Researcher: The starting design is an antibody Fv against the FAD assembly factor SdhE from Rhodobacterales.

Target sequence: MTELHEHRIKRLKMRSMRRGIKEMDLILQHFAERQLDGMDDAGLGQYDAMLNENDHDLYQWVTGQVAPPEPYAALIAAIRNDLPGHHV

Starting design: VH: QVQLVQSGAEVKKPGSSVKVSCKASGGSIRIFATHWVRQAPGQGLEWMGEILPLLDYTDYNQRFKGRVTITADESTSTAYMELSSLRSEDTAVYYCARRPDDSSGDELSIWGQGTLVTVSS VL: DIVMTQTPLSLSVTPGQPASISCRSSQSLLFNPNRTDLHWYLQKPGQSPQLLIYEVSNRESGVPDRFSGSGSGTDFTLKISRVEAEDVGVYYCMQNVQAPYTFGQGTKLEIK

The two are predicted to dock like this:
């Protein structure tokens, strides 16, 4: 049985808000609230997989300290582009 | 390794404002929350609020009811805490603190040296 | 606000003897099933607070193994198996599960 699209989005929004460090809570909550509703099933599947990664690693990727692994490169770029203002 | 270096002690009159600085030496403040905690003489520790510049995020202890303003200057890697309408009970040591770069949790293990603010009539 | 209550507020200990400090919270400090956001700090005279124990029972790097933490839910304990002269100061428990983050009143430890 395939998870309903709407149920998957609600589950992923909840997981985005329950991270191991406060900064990751804030970053992923900001992205999920703004972008998940517009993502297709493939994008949501990749987001779901990314949420299983270590929060320290995720933090390094989304802040640009370390390059993300190839499967997540586009997704991490989208998360970074969604942050307030340009701080490059 | 990041160090938090705070501005020097200040003596203020009631009704005035004070602005304390906290410089992140050896690191940046953009991607880490900086917290402010104060301690009145002979008293315990009191969390005042926090800032995460990456998201333009601030959160304040409502106990201070709009008297506290926390800001940051990323170009100098410095956070600021301003407390207005000072009273004698605001006499305290003010600390900044944050988590370490490599932490997997939210523990506050890096603290500034503290800044004594004395409010005297 | 989550109220943190420490007992005792003052403790006088003969060197080499154990000490125990209790902290109780007005609400559960459980962050998720595997993490409880209760931390212990020591403030030595004239110094900034220093982290001793994070997440109930994990010693911060450089903290001697005579310090240990335990507890769950709303009841927590810091133990010092053999008190030494350098352990003098004020001990605070702290929660950061819910803003505003709050500290216990502090326990002053002295050598007698």
């Amino acid at each position: 049985m395939t998870e309903l699209h709407e149920h998957r989005i609600k589950r992923l929004k909840m997981r985005s808000m329950r991270r191991g460090i406060k900064e990751m809570d804030l970053i992923l909550q900001h992205f999920a609230e703004r972008q998940l509703d517009g993502m297709d099933d493939a994008g949501l599947g990749q987001y779901d997989a990314m949420l299983n990664e270590n929060d320290h690693d995720l933090y390094q990727w989304v802040t640009g300290q370390v390059a993300p692994p190839e499967p997540y490169a586009a997704l991490i770029a989208a998360i970074r582009n969604d942050l307030p203002g340009h701080h490059v | 390794q990041v160090q938090l270096v705070q501005s020097g002690a200040e003596v203020k009159k009631p009704g005035s404002s004070v602005k304390v600085s906290c410089k992140a030496s050896g690191g940046s403040i953009r991607i880490f929350a900086t917290h402010w905690v104060r301690q009145a003489p002979g008293q315990g520790l009191e969390w005042m609020g926090e800032i995460l510049p990456l998201l333009d995020y601030t959160d304040y202890n409502q106990r201070f009811k709009g008297r506290v303003t926390i800001t940051a200057d990323e170009s100098t890697s410095t956070a600021y805490m301003e407390l207005s309408s000072l009273r004698s009970e605001d006499t305290a040591v003010y600390y900044c603190a944050r988590r370490p770069d490599d932490s997997s949790g939210d523990e506050l293990s890096i603290w500034g040296q503290g800044t004594l603010v004395t409010v005297s009539s | 606000d989550i109220v943190m209550t420490q007992t005792p507020l003052s403790l006088s200990v003969t060197p080499g003897q154990p000490a125990s400090i209790s902290c109780r919270s007005s609400q559960s400090l459980l962050f998720n099933p595997n993490r409880t956001d209760l931390h212990w700090y020591l403030q030595k005279p004239g110094q900034s607070p220093q982290l001793l124990i994070y997440e109930v029972s994990n010693r911060e790097s450089g903290v001697p193994d005579r310090f240990s933490g335990s507890g769950s839910g709303t009841d927590f304990t810091l133990k010092i198996s053999r008190v030494e002269a350098e352990d003098v100061g004020v001990y605070y428990c702290m929660q950061n599960v819910q803003a505003p983050y709050t500290f216990g009143q502090g326990t002053k430890l002295e050598i007698k």

How does it sit?

Modeller: All structures and outcomes here are computed, with no binder made or measured. Numbering runs sequentially along each chain, without an antibody scheme. Binder residues carry HC for heavy chain or LC for light chain; the rest are the target's.

In CDR-H2, HC Leu52, Leu54, Leu55 and Tyr57 cover a largely hydrophobic target patch around Leu26, Ile27, His30 and Leu83. In CDR-H1, HC Ile31 and Phe32 lie against target Tyr59. Target Glu23 takes a salt bridge from HC Arg99 and a hydrogen bond from the HC Ala33 backbone, while CDR-L1 meets the target loop at Arg19 and Gly20.

Researcher: What does HC L54I do?

Modeller: It ranks far better and becomes the running best. Both side chains touch target Ile27 and Leu83, and some contacts with Tyr59 and Ile21 disappear elsewhere. Isoleucine branches closer to the backbone and may fit the patch more neatly, but the contacts don't explain so large a gain.

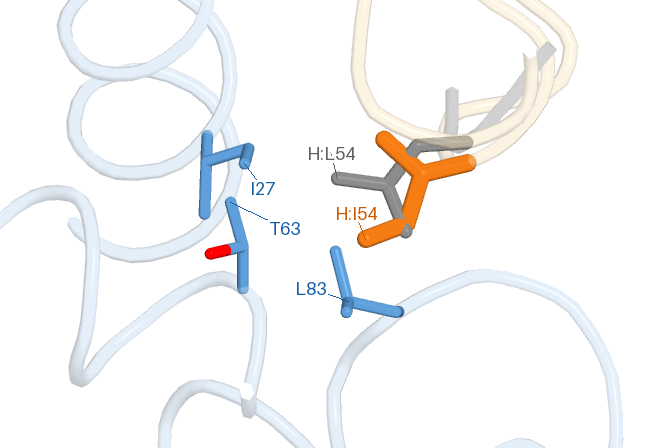
HC L54I, with the old side chain gray, the new one orange, and target Ile27, Thr63 and Leu83 blue. Only one of the repeated predictions is pictured each time, with dashes for its possible hydrogen bonds; the discussion ignores those that don't recur across predictions.

Researcher: And HC F32Y?

Modeller: The ranking is about the same, so the running best stays. Phenylalanine only grazes target Glu23 and Tyr59, whereas tyrosine settles against Tyr59. Neither that closer contact nor a new salt bridge from LC Asp37 to target Lys22 brings a clear benefit.

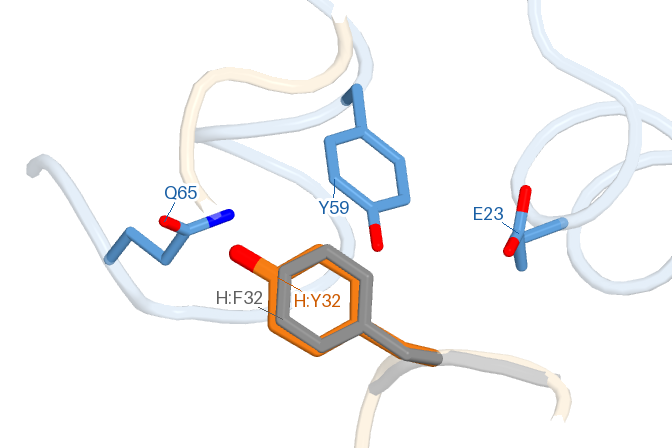
HC F32Y beside target Glu23, Tyr59 and Gln65.

Researcher: What about HC F32Y together with HC D56S?

Modeller: This variant also ranks about level, and neither mutation is kept. Here the tyrosine only skims target Glu23, Tyr59 and Gln65. In CDR-H2, HC Asp56 rests on target Pro84, which serine hardly reaches, suggesting that this contact matters little.

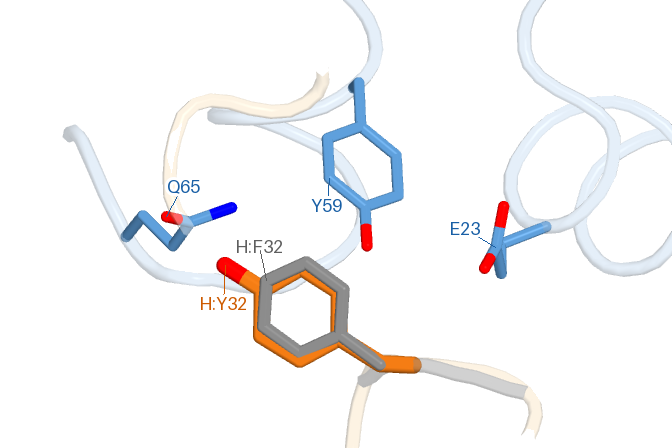
HC F32Y in the paired variant, with target Glu23, Tyr59 and Gln65.

Researcher: How does HC I54F fare?

Modeller: It ranks far worse. The ring retains isoleucine's contacts with target Ile27 and Leu83 and adds Val62 and Thr63, but HC Ala33 stops resting against target Glu23. The extra bulk may disturb how the neighbouring loop sits, so touching more of the target need not mean fitting it better.

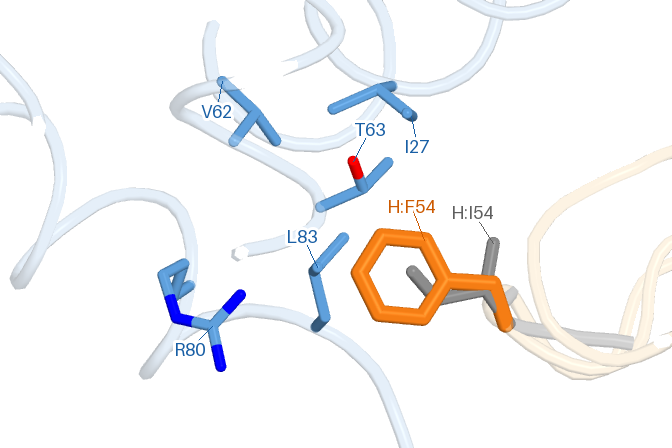
HC I54F among target Ile27, Val62, Thr63, Arg80 and Leu83.

Researcher: What happens with HC L52N?

Modeller: The variant ranks far worse. Leucine lies against target Glu23 and Leu26, while asparagine finds no lasting contact. The pose shifts, HC Ala33 loses its hydrogen bond to target Glu23, and HC Ile54 leaves target Ile27. A polar side chain of similar size apparently cannot replace this hydrophobic support.

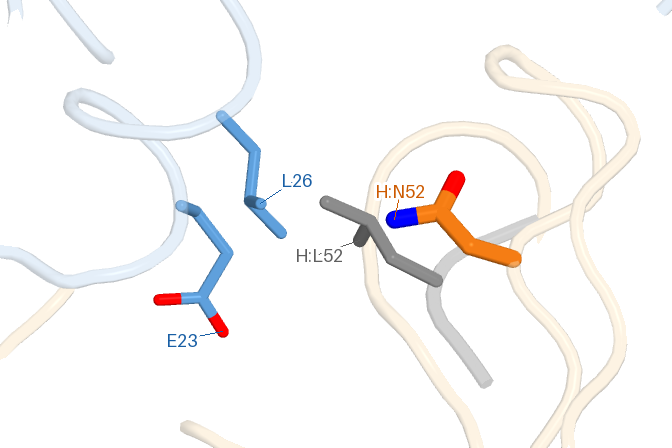
HC L52N with target Glu23 and Leu26.

Researcher: And HC L55R?

Modeller: That ranks far worse than the running best. Leucine nestles among target Leu26, Ile27, His30 and Leu83. With arginine the binder cannot be placed reliably, so there are no new contacts to interpret. A long, charged side chain probably suits this greasy patch poorly.

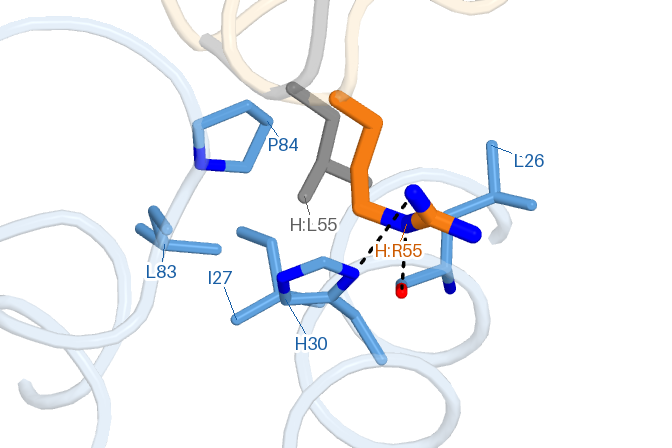
HC L55R with target Leu26, Ile27, His30, Leu83 and Pro84.

Researcher: What comes of HC I31G?

Modeller: It ranks better and is carried forward. Glycine gives up isoleucine's contacts with target Thr63 and Gln65 but keeps the backbone hydrogen bond to Tyr59. HC Phe32 now lies against target Tyr59 and Gln65, and HC Ile54 reaches target Thr63. Removing the side chain seems to let its neighbours settle in.

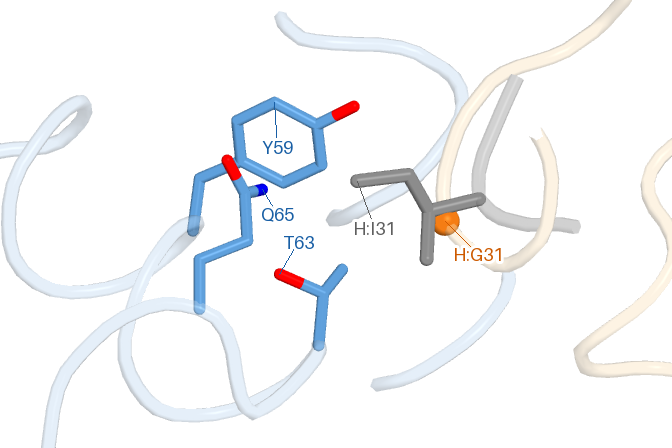
HC I31G near target Tyr59, Thr63 and Gln65.

Researcher: How about HC L55I?

Modeller: This one ranks worse. Isoleucine still meets target Leu26, Ile27 and His30 but misses Leu83, which leucine reaches. The swap that helps at HC position 54 hurts next door, probably because each site needs its own branching shape.

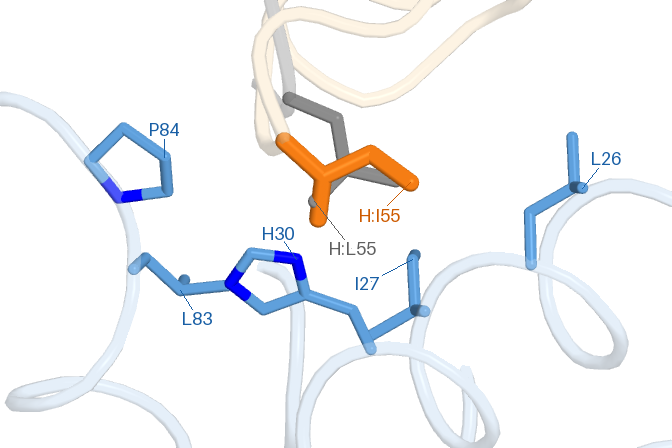
HC L55I beside target Leu26, Ile27, His30, Leu83 and Pro84.

Researcher: What do HC D102K and LC R35I do together?

Modeller: The pair ranks better, and both join the running best. In CDR-H3, HC Asp102 makes a backbone hydrogen bond to target His56, which lysine only brushes. LC Arg35 hydrogen-bonds to the backbone of target Gly20, whereas isoleucine just skims Arg19 and Gly20. Meanwhile LC Phe31 gains contact with target Lys22, and LC Asn32 bonds to the backbone of target Arg19. CDR-L1 may be better seated, but neither mutation can be credited alone.

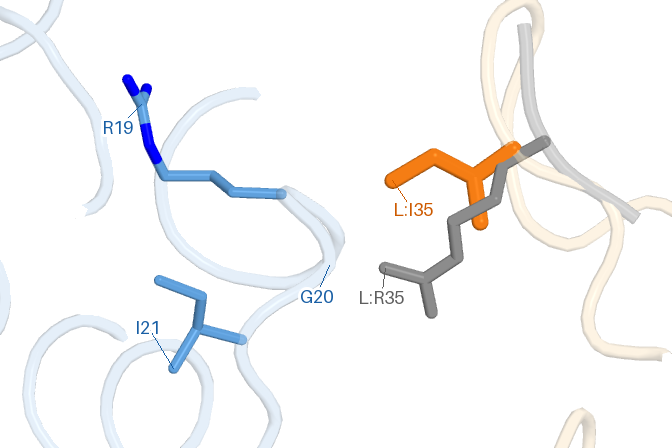
LC R35I near target Arg19, Gly20 and Ile21.

Researcher: Where does HC R99Y land?

Modeller: It ranks far worse. Tyrosine lies against target Lys22 and Glu23 but cannot replace arginine's salt bridge to Glu23. HC Glu107 also loses the salt bridge it makes with target Lys22 in the running best. The likely cost is that CDR-H3 no longer complements these adjacent charges.

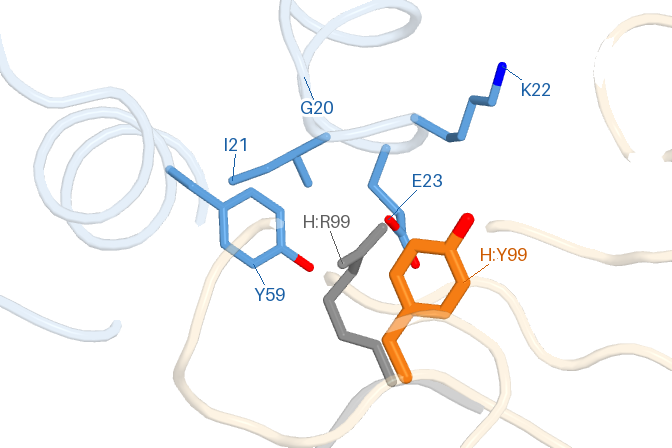
HC R99Y with target Gly20, Ile21, Lys22, Glu23 and Tyr59.

Researcher: And LC F31A?

Modeller: Alanine ranks worse there. Phenylalanine covers target Arg18, Gly20 and Lys22 and makes a backbone hydrogen bond to Arg18, while alanine holds no consistent contact. The salt bridge from HC Glu107 to target Lys22 goes too. A larger side chain seems to help hold CDR-L1 against this stretch.

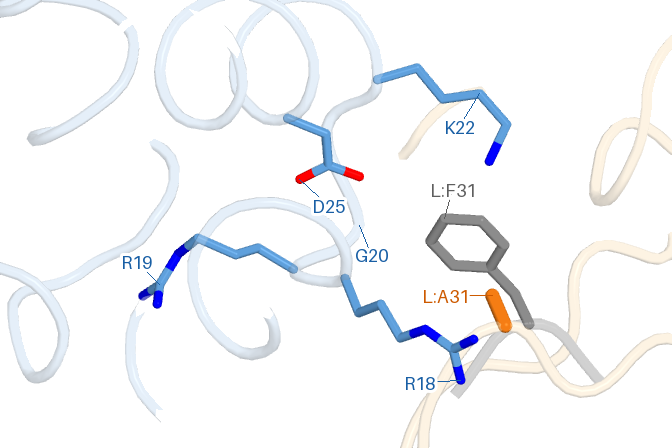
LC F31A beside target Arg18, Arg19, Gly20, Lys22 and Asp25.

Researcher: What does HC G31I give?

Modeller: It ranks worse, so glycine stays. Isoleucine keeps the backbone hydrogen bond and touches target Tyr59, Thr63 and Gln65, but HC Phe32 loses its hold on target Tyr59 and Gln65. This mirrors the earlier result and supports the idea that the two side chains compete for one surface.

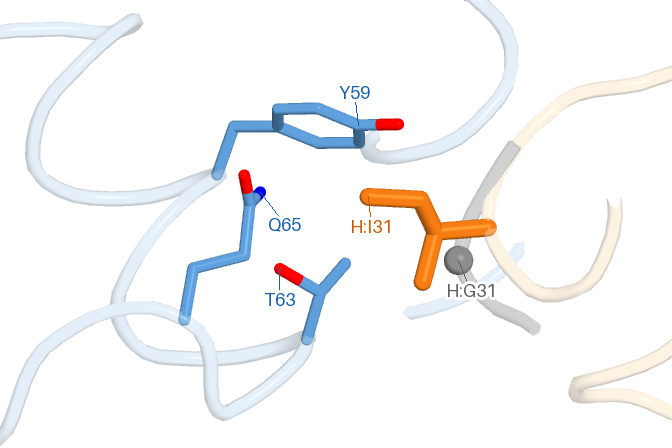
HC G31I near target Tyr59, Thr63 and Gln65.

Researcher: Suppose HC I54Y comes with HC R99S?

Modeller: Together they rank far worse. No trustworthy pose emerges for this variant. In the running best, HC Ile54 fits against target Ile27, Thr63 and Leu83, and HC Arg99 pairs with target Glu23. Both the added ring and the lost charge are plausible causes, and their effects can't be separated.

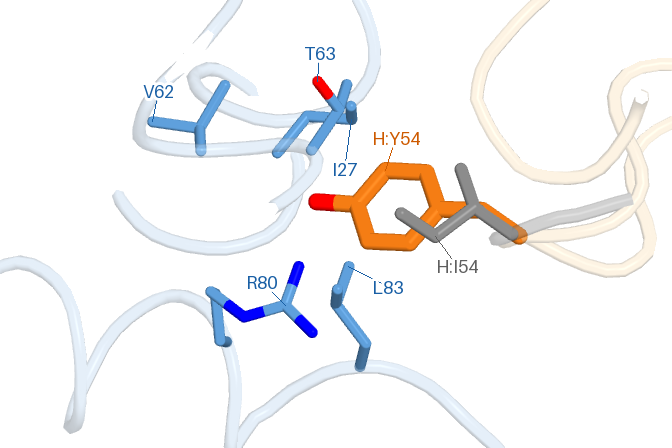
HC I54Y, with the variant laid onto the earlier design's pose, among target Ile27, Val62, Thr63, Arg80 and Leu83.

Researcher: And HC I54L with HC Y57L?

Modeller: That combination ranks worse. HC Leu54 touches target Ile27, Thr63 and Leu83 just as isoleucine does, and HC Leu57 keeps tyrosine's contact with target Leu26, so the contacts offer no explanation. The result agrees with the earlier preference for HC Ile54 and leaves the effect of HC Y57L unknown.

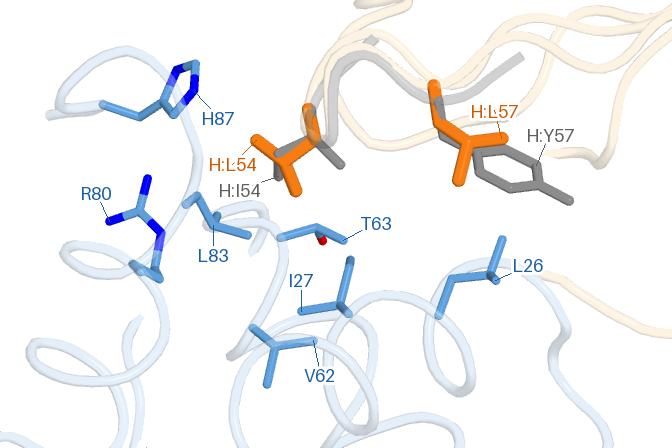
HC I54L and HC Y57L with target residues including Leu26, Ile27, Thr63 and Leu83.

Researcher: How do HC F32L and HC D56E fare as a pair?

Modeller: They rank worse. Where phenylalanine rests on target Tyr59 and Gln65, leucine only grazes Glu23 and Tyr59. HC Glu56 meets target Pro84 more fully than aspartate does, while HC Glu107 parts from target Lys22. Losing the ring may be the cost, though this variant doesn't isolate it.

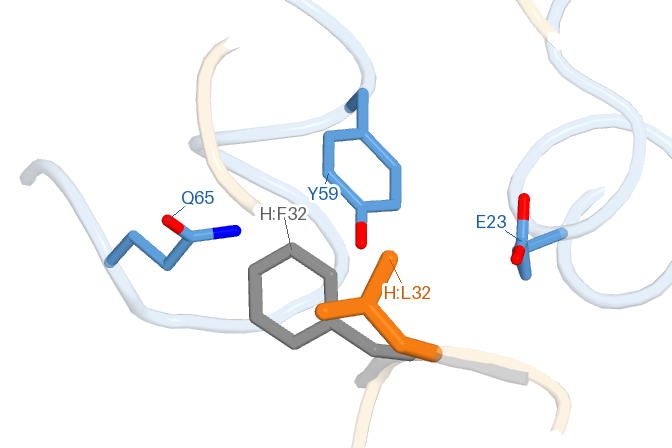
HC F32L beside target Glu23, Tyr59 and Gln65.

Researcher: What about LC F31L plus LC I35K?

Modeller: The ranking is essentially unchanged, and the running best stands. LC Leu31 keeps the contact and backbone hydrogen bond with target Arg18 but lets go of Gly20 and Lys22. LC Lys35 bonds to the backbone of target Arg19, which isoleucine only brushes, so the changes may offset each other. The salt bridge from HC Glu107 to target Lys22 is lost here too, which cautions against blaming other setbacks on that alone.

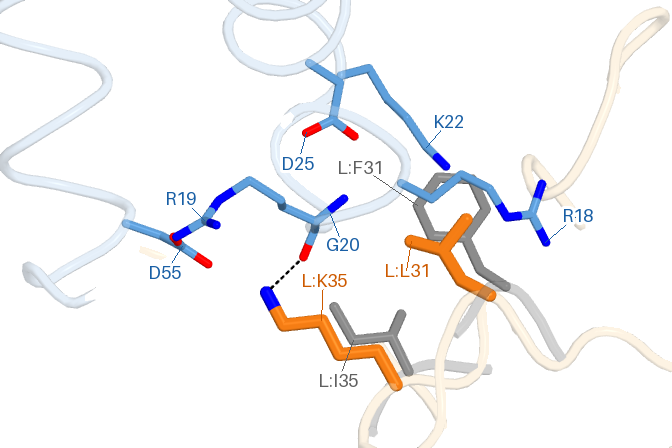
LC F31L and LC I35K with target residues including Arg18, Arg19, Gly20 and Lys22.

Researcher: What is the effect of HC F32K?

Modeller: Lysine ranks far worse. It still touches target Tyr59 but loses phenylalanine's contact with Gln65, and HC Glu107 separates from target Lys22. Given the tyrosine and leucine variants, this position appears to prefer a flat aromatic ring, and a positive charge may add a further penalty.

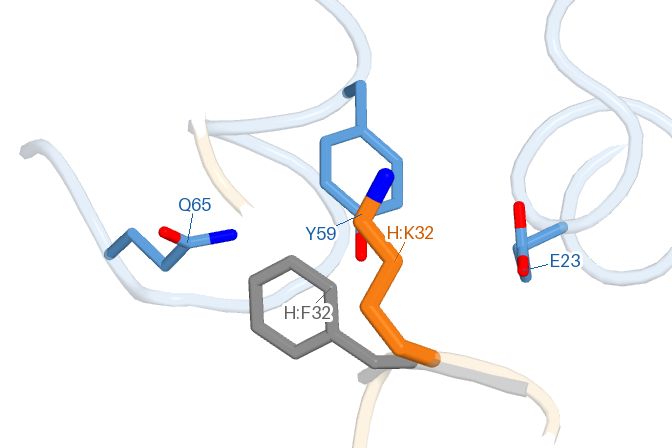
HC F32K near target Glu23, Tyr59 and Gln65.

Researcher: And HC R99F?

Modeller: It ranks worse. Arginine's salt bridge to target Glu23 disappears, and phenylalanine finds no stable contact. HC Asp101 now sits close to target Glu23, bringing negative charges together, and HC Phe32 comes away from target Tyr59 and Gln65. As with tyrosine, a ring seems a poor substitute for the positive charge.

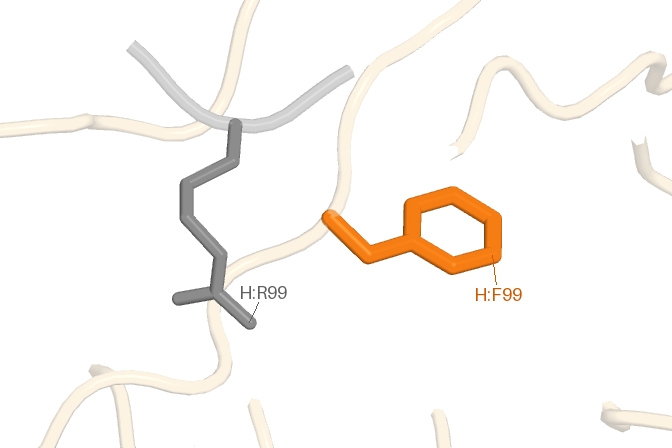
HC R99F, with the old binder laid onto the new pose and no target residue close enough to be drawn.

Researcher: Which design is best overall?

Modeller: The one carrying HC I31G, HC L54I, HC D102K and LC R35I. It ranks far better than the start, and its interface is predicted with confidence.

Its sequence is: VH: QVQLVQSGAEVKKPGSSVKVSCKASGGSIRGFATHWVRQAPGQGLEWMGEILPILDYTDYNQRFKGRVTITADESTSTAYMELSSLRSEDTAVYYCARRPDKSSGDELSIWGQGTLVTVSS VL: DIVMTQTPLSLSVTPGQPASISCRSSQSLLFNPNITDLHWYLQKPGQSPQLLIYEVSNRESGVPDRFSGSGSGTDFTLKISRVEAEDVGVYYCMQNVQAPYTFGQGTKLEIK

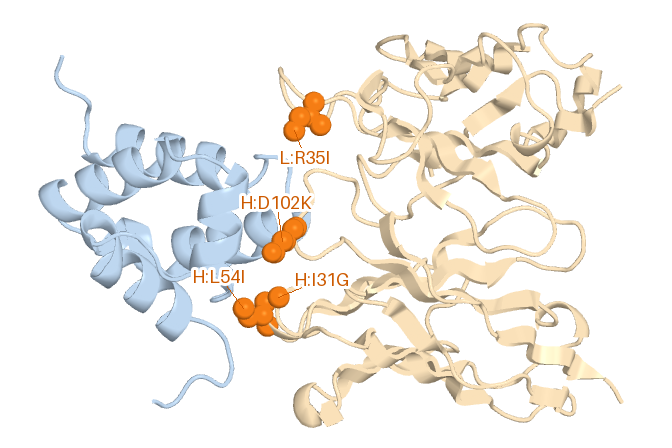
The whole final complex, with the target pale blue, the binder pale orange and the side chains that differ from the start as orange spheres.

Researcher: So what does this target want from a binder?

Modeller: The predictions favor precisely shaped aliphatic side chains over the target patch of Leu26, Ile27 and Leu83, namely HC Leu52, Ile54 and Leu55. Beside target Tyr59 and Gln65, they favor an aromatic ring at HC position 32, with HC Gly31 apparently leaving it room.

Target Glu23 is best served by the positive charge of HC Arg99 and the backbone of HC Ala33, while target Lys22 pairs with HC Glu107 and LC Asp37 in the final model. Along the target loop from Arg18 to Gly20, the favored arrangement is a sizeable hydrophobic residue at LC position 31, with LC Asn32 bonding to the target backbone. HC Lys102 and LC Ile35 are supported only as a pair.

For predicted binding, the things to avoid are polar or charged replacements at HC positions 52 and 55, rings at HC 54, isoleucine at HC 31 or 55, lysine at HC 32, alanine at LC 31, and loss of the charge at HC 99.